# Variants of a minibinder against a DUF302 protein

The target is a DUF302 domain-containing protein from Betaproteobacteria.

Target sequence: MKSVVSILAVTLTLATQAFAAPPKPMSLDDSASFLIDAPTAEKIWKETTPARVTKLYPIRKFRFVSEITGGFTENKTCVVTARAMLLPVVLLPVQGTKVVYAPIKSATAFDAVPSLSREQCQGVARTKLKEAIQSLSASLAAS

Starting binder sequence: DIWYPVPDGFPISDAIRSVADQWKRKGIPYRLLYRQDGKIVDVLLQFKNENGEFQNLFRDSFRLQ

This is the structural model for those sequences.
Amino acid sequence: MKSVVSILAVTLTLATQAFAAPPKPMSLDDSASFLIDAPTAEKIWKETTPARVTKLYPIRKFRFVSEITGGFTENKTCVVTARAMLLPVVLLPVQGTKVVYAPIKSATAFDAVPSLSREQCQGVARTKLKEAIQSLSASLAAS
Amino acid sequence: DIWYPVPDGFPISDAIRSVADQWKRKGIPYRLLYRQDGKIVDVLLQFKNENGEFQNLFRDSFRLQ
């Protein structure tokens, strides 16, 4: 008969996260919630963006913005478009106004994959965000 | 605001063109709409979701020369 020790391991993990002060976000995520959540997007930005890019574009003056959109077609094709952008802070969307992104640089990655589960489509979203950030980062490093 | 279908040859950004071209090749139902305020043009890309409704994918803005 199996022990119930697994409950204690889960509580330890949650307690660790509850004590950490959240780091100041380097990015804004304006995405469909089903495809990706903001903490996951922030993690991908931090893991994917080269340090030299964040030194060139400090968050005091600039913000990295991602927009992951898409979903399922009638035929259960997962359609995902990820847009990674760099904006100056003064051009971030303001309350109640239309959202118009005028990025300094942007990059887009997309895919359409038939017959995916919801979890698999979320995986496509993560992969395409990473690709878009890599492309954006390469473009920023070359300028 | 009123959105109009993007006509053939209308200037759109390379980002929107790339997505639209690839979606067209994959048979994804999509549409492009635009609106114009002076020299500022907004272009909206939508896809047809599982409910049969057009859903916004992303929006781009640029200035006519």

All structures and effects on binding described here come from computational prediction, not from experiments.

## 1. F47Y

If you make F47Y in the starting binder, the first baseline, predicted binding stays put. Binder F47 sits on strand 2 and lies against target G70 and G71. Glycines have no side chain, so they leave a flat stretch of backbone that a ring can cover. Tyrosine covers the same stretch and also reaches target V79, with no evident gain or cost from its hydroxyl. The baseline keeps F47.

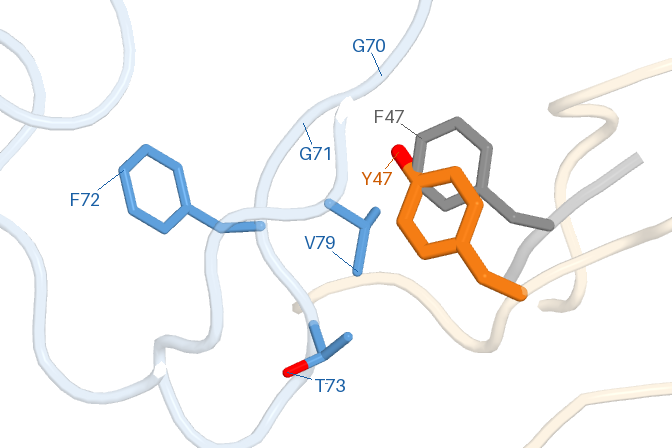
F47Y near target G70, G71, F72, T73 and V79, with the old side chain in gray, the new one in orange and target residues in blue. The close-ups each come from a single predicted structure, whose polar contacts are dashed; the text follows the consensus of the predictions, so the two can differ.

## 2. F47R

In the presence of F47R, predicted binding appears greatly diminished. The model cannot place this variant on the target reliably, so there are no new contacts to read. A flexible, charged arginine is probably a poor substitute for a ring over target G70 and G71, where burial would strip water from its charge. The swap is dropped.

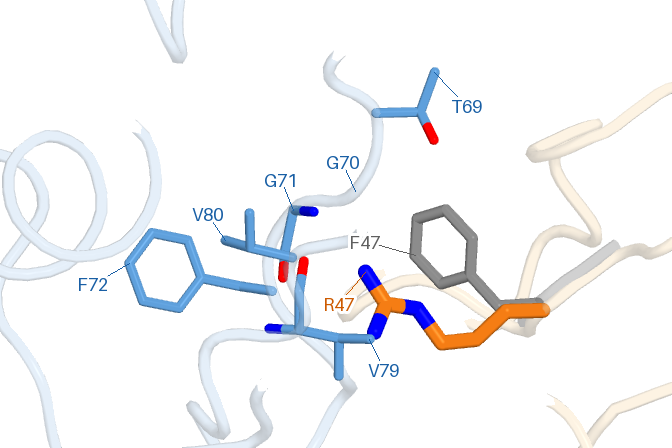
F47R, laid onto the baseline's pose, with target T69, G70, G71, F72, V79 and V80.

## 3. D60T

According to the model, D60T appears to be neutral. Binder D60, on strand 3, only grazes target R83, and threonine does the same. Elsewhere, binder K26 gains a salt bridge to target D111 without shifting the outcome. The negative charge at position 60 seems dispensable in this setting, and the baseline is unchanged.

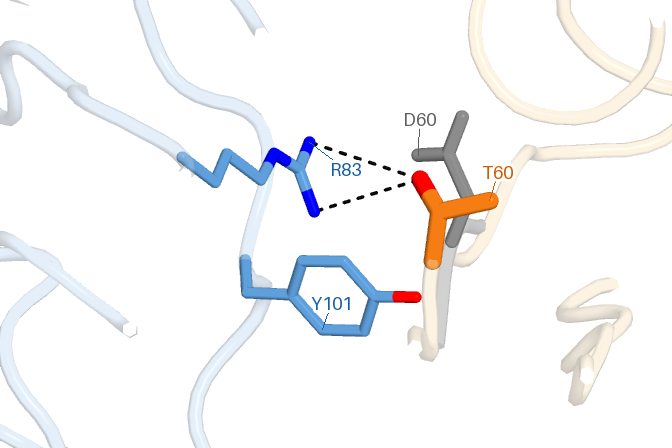
D60T with target R83 and Y101.

## 4. E50M

The E50M variant is compared with the baseline, and its predicted binding is judged equivalent. Binder E50, in a loop, forms a backbone-to-backbone hydrogen bond with target F72 and a salt bridge with target K76. Methionine keeps the hydrogen bond and trades the salt bridge for packing against F72.

Nearby, binder F47 now meets target T73, while binder K48 rests against target E74 and pairs with its backbone. These gains may offset the lost charge pair, or that pair may matter little. E50 stays.

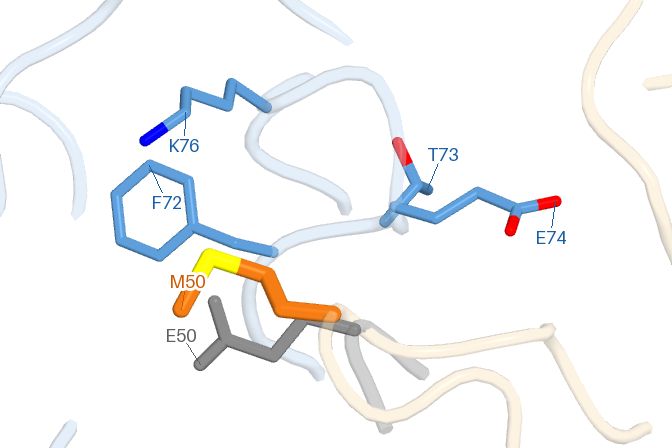
E50M with target F72, T73, E74 and K76.

## 5. D42E

Relative to the baseline, D42E is predicted to favor complex formation. The swap lengthens an acidic side chain on binder strand 2 by one carbon, and neither version holds a steady contact with the target. The changes appear elsewhere: binder S18 settles against target F110, and binder K26 forms a salt bridge with target D111.

An indirect adjustment of the fit is possible, but the same salt bridge accompanies the neutral D60T, so the contacts do not clearly explain the gain. D42E enters the baseline.

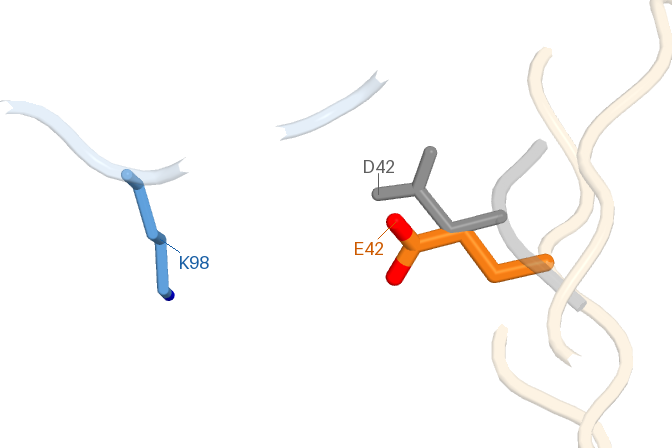
D42E with target K98.

## 6. F58Q

With F58Q installed, the design is expected to be an inferior binder. In the current baseline, F58 on binder strand 3 spreads across target T81, R83 and T108, whereas glutamine retains only T81. The threonine methyl groups and the arginine's carbon chain offer a partly nonpolar surface, which a polar amide probably matches less well. The baseline keeps F58.

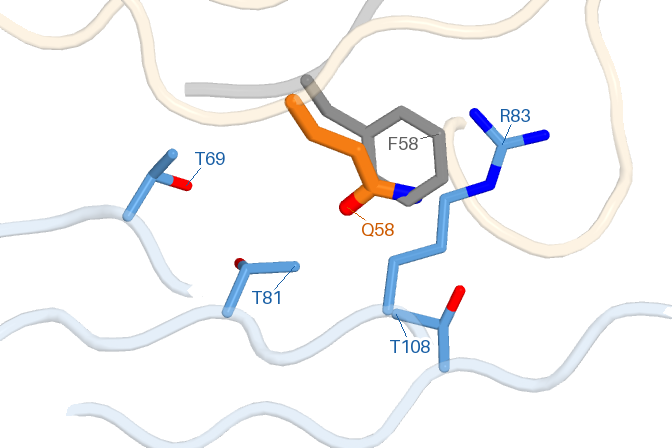
F58Q with target T69, T81, R83 and T108.

## 7. F58K

If you make F58K in this binder, predicted binding goes down sharply. Phenylalanine rests on target T81, R83 and T108, but the lysine variant yields no trustworthy bound arrangement. A plausible reading is that lysine both gives up nonpolar packing and brings a positive charge close to R83, which would account for its faring worse than uncharged glutamine. The swap is set aside.

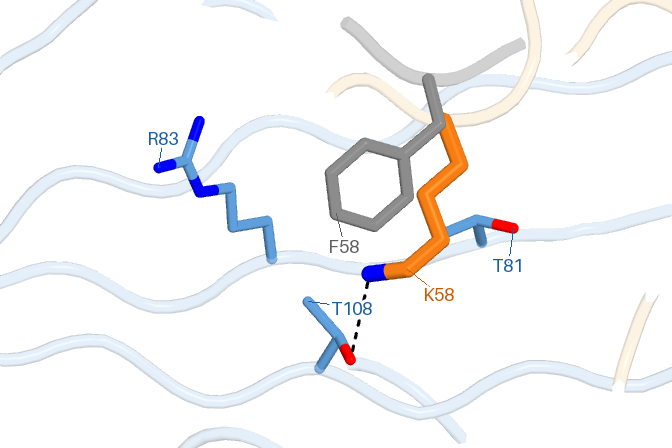
F58K with target T81, R83 and T108.

## 8. F58L

In the presence of F58L, modelled binding appears enhanced. Leucine touches only target T81 here, giving up the ring's contacts with target R83 and T108, so added contact cannot be the explanation. Glutamine has that same partner and the opposite outcome, which points to the nature of the side chain: a compact, nonpolar group may sit more comfortably here than either an amide or a large ring. The baseline now carries D42E and F58L.

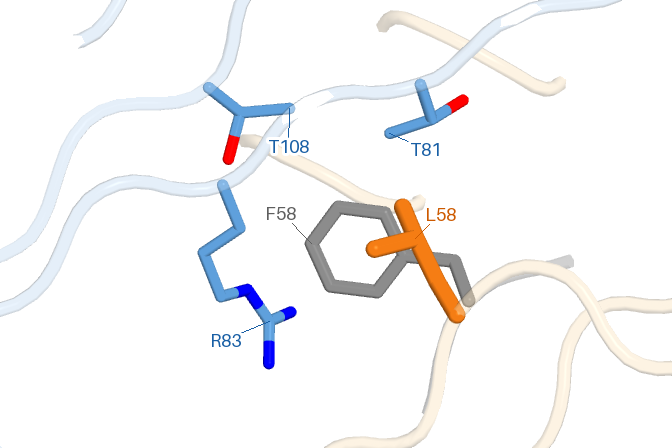
F58L with target T81, R83 and T108.

## 9. F47N

In the prediction, F47N appears to compromise binding severely. With the ring over target G70 and G71 removed, the model finds no dependable way to dock the binder. Asparagine is small and neutral while arginine is long and charged, yet both fare badly and tyrosine is tolerated. The common requirement is likely a broad, mostly nonpolar face. F47 remains.

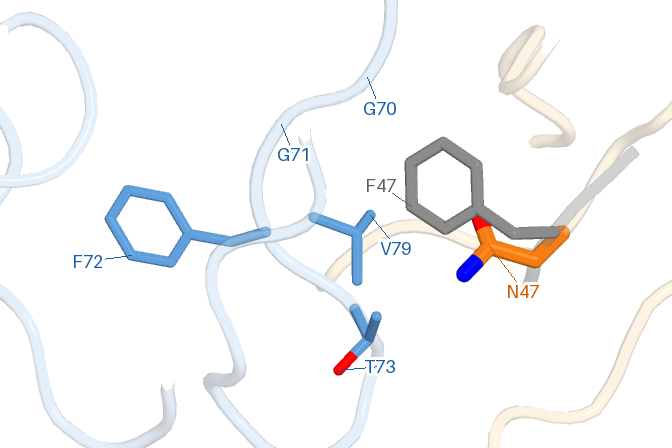
F47N with target G70, G71, F72, T73 and V79.

## 10. R35Y

Set against the baseline, the R35Y variant is judged equivalent in computed binding. Binder R35, on strand 1, lies near the similarly charged target K98. Tyrosine removes that pairing but establishes no lasting contact of its own. Any repulsion is probably mild, as both charged side chains are flexible and can be screened by water. The baseline keeps R35.

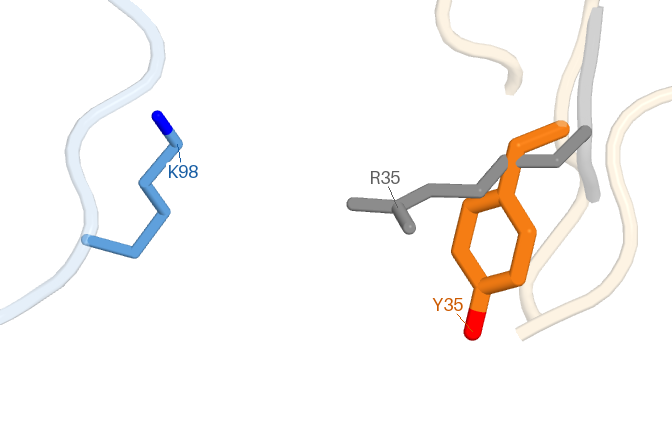
R35Y with target K98.

## 11. Q55K

Relative to the baseline, Q55K seems to leave predicted complex formation unaffected. Binder Q55, on strand 3, makes a hydrogen bond to the backbone of target G70, and lysine loses it without finding another partner. The bond may be worth little more than the bonds to water that it replaces. The swap is not carried forward.

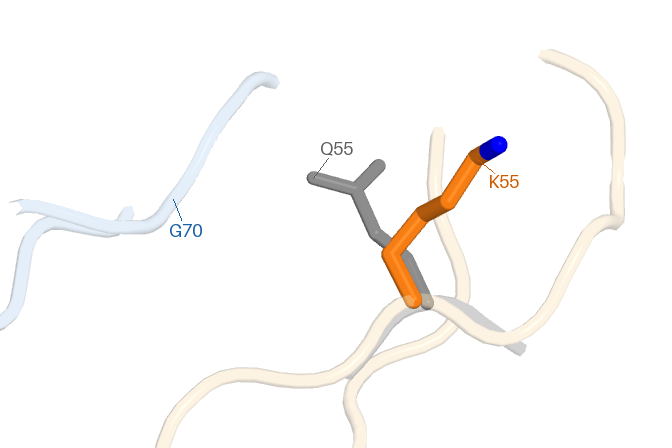
Q55K with target G70.

## 12. W23L

With W23L installed, the design is predicted to be a far superior binder. W23, on binder helix 1, leans on target V79, while leucine contacts target F110 instead. The surrounding interface changes too: binder K26 comes to rest on target A112, and binder I28 and F47 both meet target T73. Packing is lost between binder S18 and target F110, and between binder L57 and target T69.

These scattered changes suggest that the bulky tryptophan props the helix in a less favorable position, and that leucine lets it settle against the target's strands. W23L joins D42E and F58L in the baseline.

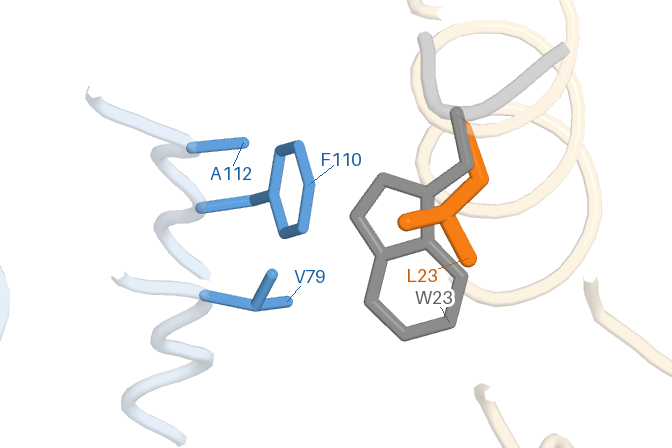
W23L with target V79, F110 and A112.

## 13. V41L

If you make V41L in this binder, modelled binding holds steady. Position 41 is on binder strand 2, and neither valine nor leucine engages the target consistently. A slightly larger nonpolar side chain appears to be accommodated without consequence for the interface. V41 stays.

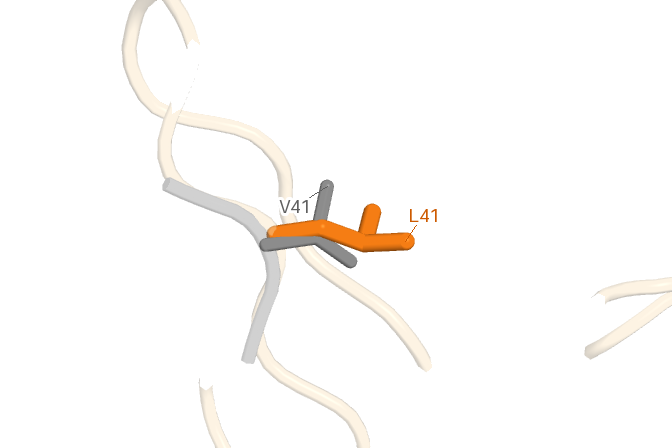
V41L, with no target residue near enough to be drawn.

## 14. L23F

In the presence of L23F, predicted binding appears much diminished. Binder L23 touches target F110, and phenylalanine touches both F110 and target V79, so the contacts alone do not account for the loss. Both aromatic residues tried here reach V79, and both fall well behind leucine. This suggests that a large, rigid ring interferes with the seating of the helix. The baseline keeps L23.

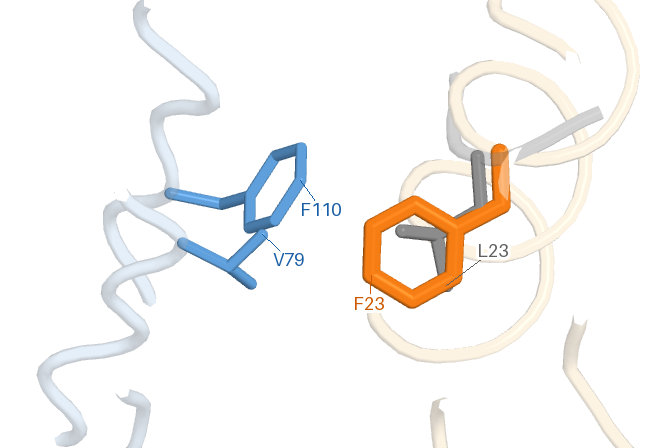
L23F, with the baseline binder laid onto the variant's pose, beside target V79 and F110.

## 15. D1H

According to the calculation, D1H appears to be neutral. D1, at the binder's N-terminus, has only a glancing contact with target K98, and histidine has no persistent partner. The like-charge approach of binder R35 to K98 also disappears, again without benefit, as in R35Y. Charges at this edge seem to have little influence, and D1 is retained.

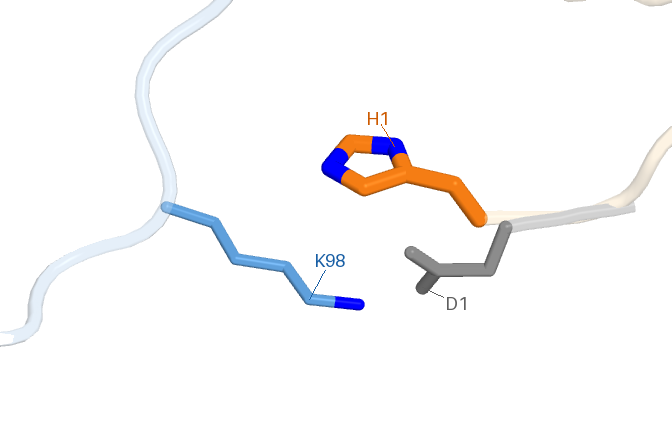
D1H with target K98.

## 16. E50D

The E50D variant is weighed against the baseline, and its predicted binding comes out about the same. Binder E50 now packs against target F72, in addition to their backbone hydrogen bond and its salt bridge to target K76. The shorter aspartate preserves both interactions with F72 but loses the salt bridge, which again looks dispensable. The baseline is unchanged.

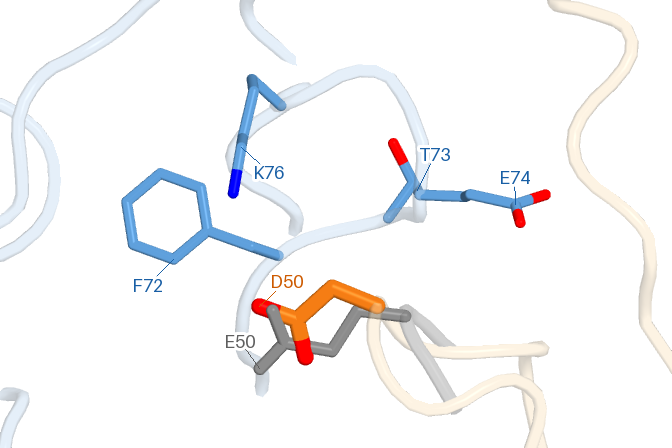
E50D with target F72, T73, E74 and K76.

## 17. E50Y

Compared with the baseline, E50Y seems to make no difference to modelled complex formation. Tyrosine lies against target K76, replacing both the salt bridge and the packing on target F72. The backbone hydrogen bond to F72 survives, as it does with methionine and aspartate. This binder loop probably contributes mainly through its backbone, which would explain its tolerance of such different side chains. E50 stays.

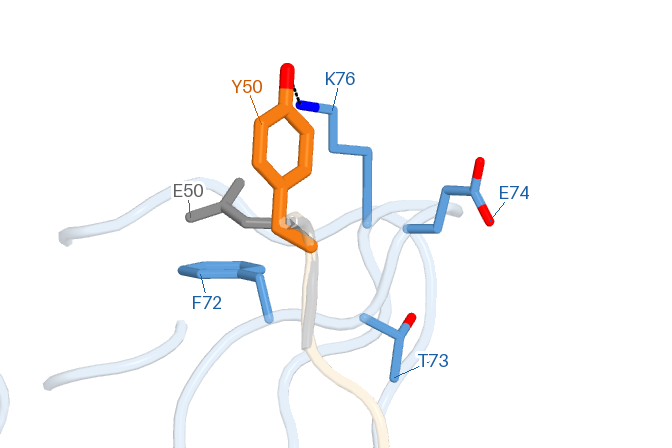
E50Y with target F72, T73, E74 and K76.

## 18. E42K

With E42K installed, the design is expected to be an equivalent binder. Glutamate and lysine at binder position 42 each just brush target V100. Since reversing the charge has no clear effect, the earlier gain from D42E is unlikely to depend on a negative charge. Both residues generally suit a β-strand better than aspartate does, which is one possible explanation for the two results. The baseline keeps E42.

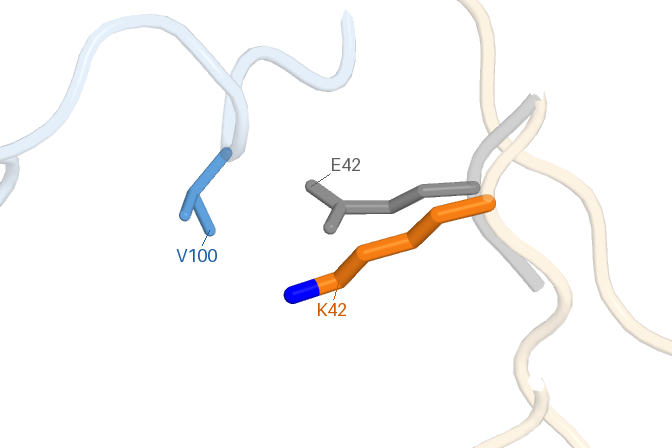
E42K with target V100.

## 19. N56D

If you make N56D in this binder, predicted binding stays where it is. Binder N56, on strand 3, makes only marginal contact with target T69, and the similarly shaped aspartate does likewise. The side chain is probably too little involved for the added charge to matter. N56 is retained.

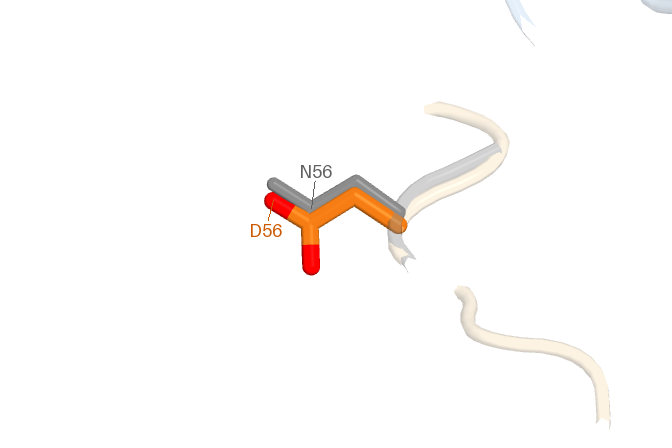
N56D, with no target residue close enough to be shown.

## The best design

The best design carries W23L, D42E and F58L. It is predicted to bind far better than the starting binder, and its interface is modelled with confidence.

Final binder sequence: DIWYPVPDGFPISDAIRSVADQLKRKGIPYRLLYRQDGKIVEVLLQFKNENGEFQNLLRDSFRLQ

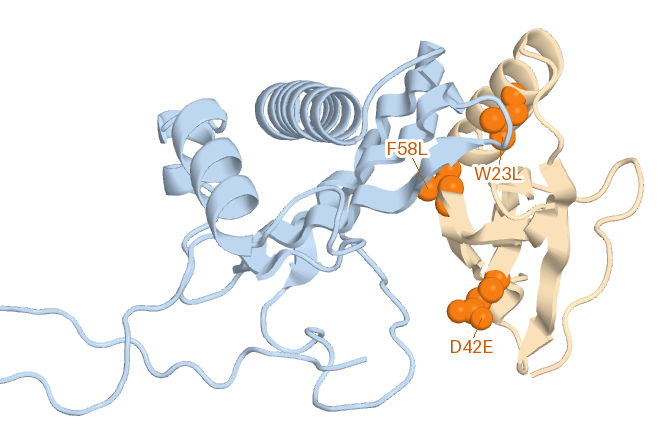
The whole final complex, with the target in pale blue, the binder in pale orange and the side chains that differ from the start as orange spheres.

## What this target wants from a binder

The predictions favor nonpolar side chains of well-matched size at three binder positions. Position 47 calls for an aromatic ring, phenylalanine or tyrosine, over target G70 and G71; in the final design it also reaches target T73 and V79. Position 23 does best with leucine, which joins binder V19 and Q22 around target F110. Position 58 also does best with leucine, which lies on target T81 and T108 in the final complex.

Hydrogen bonds involving the backbone accompany this packing, linking binder E50, L57 and R59 to target F72, T69 and R83, respectively. The swaps tried at binder positions 1, 35, 41, 50, 55, 56 and 60 make little predicted difference, even when they remove a salt bridge or a hydrogen bond. At binder position 42, glutamate is favored over aspartate and lysine serves about as well, probably through an indirect effect.

The models disfavor arginine or asparagine in place of the ring at binder position 47, bulky aromatics at 23, and glutamine or especially lysine at 58. At these sites, predicted binding appears to depend more on the shape and nonpolar character of a side chain than on how many target residues it reaches.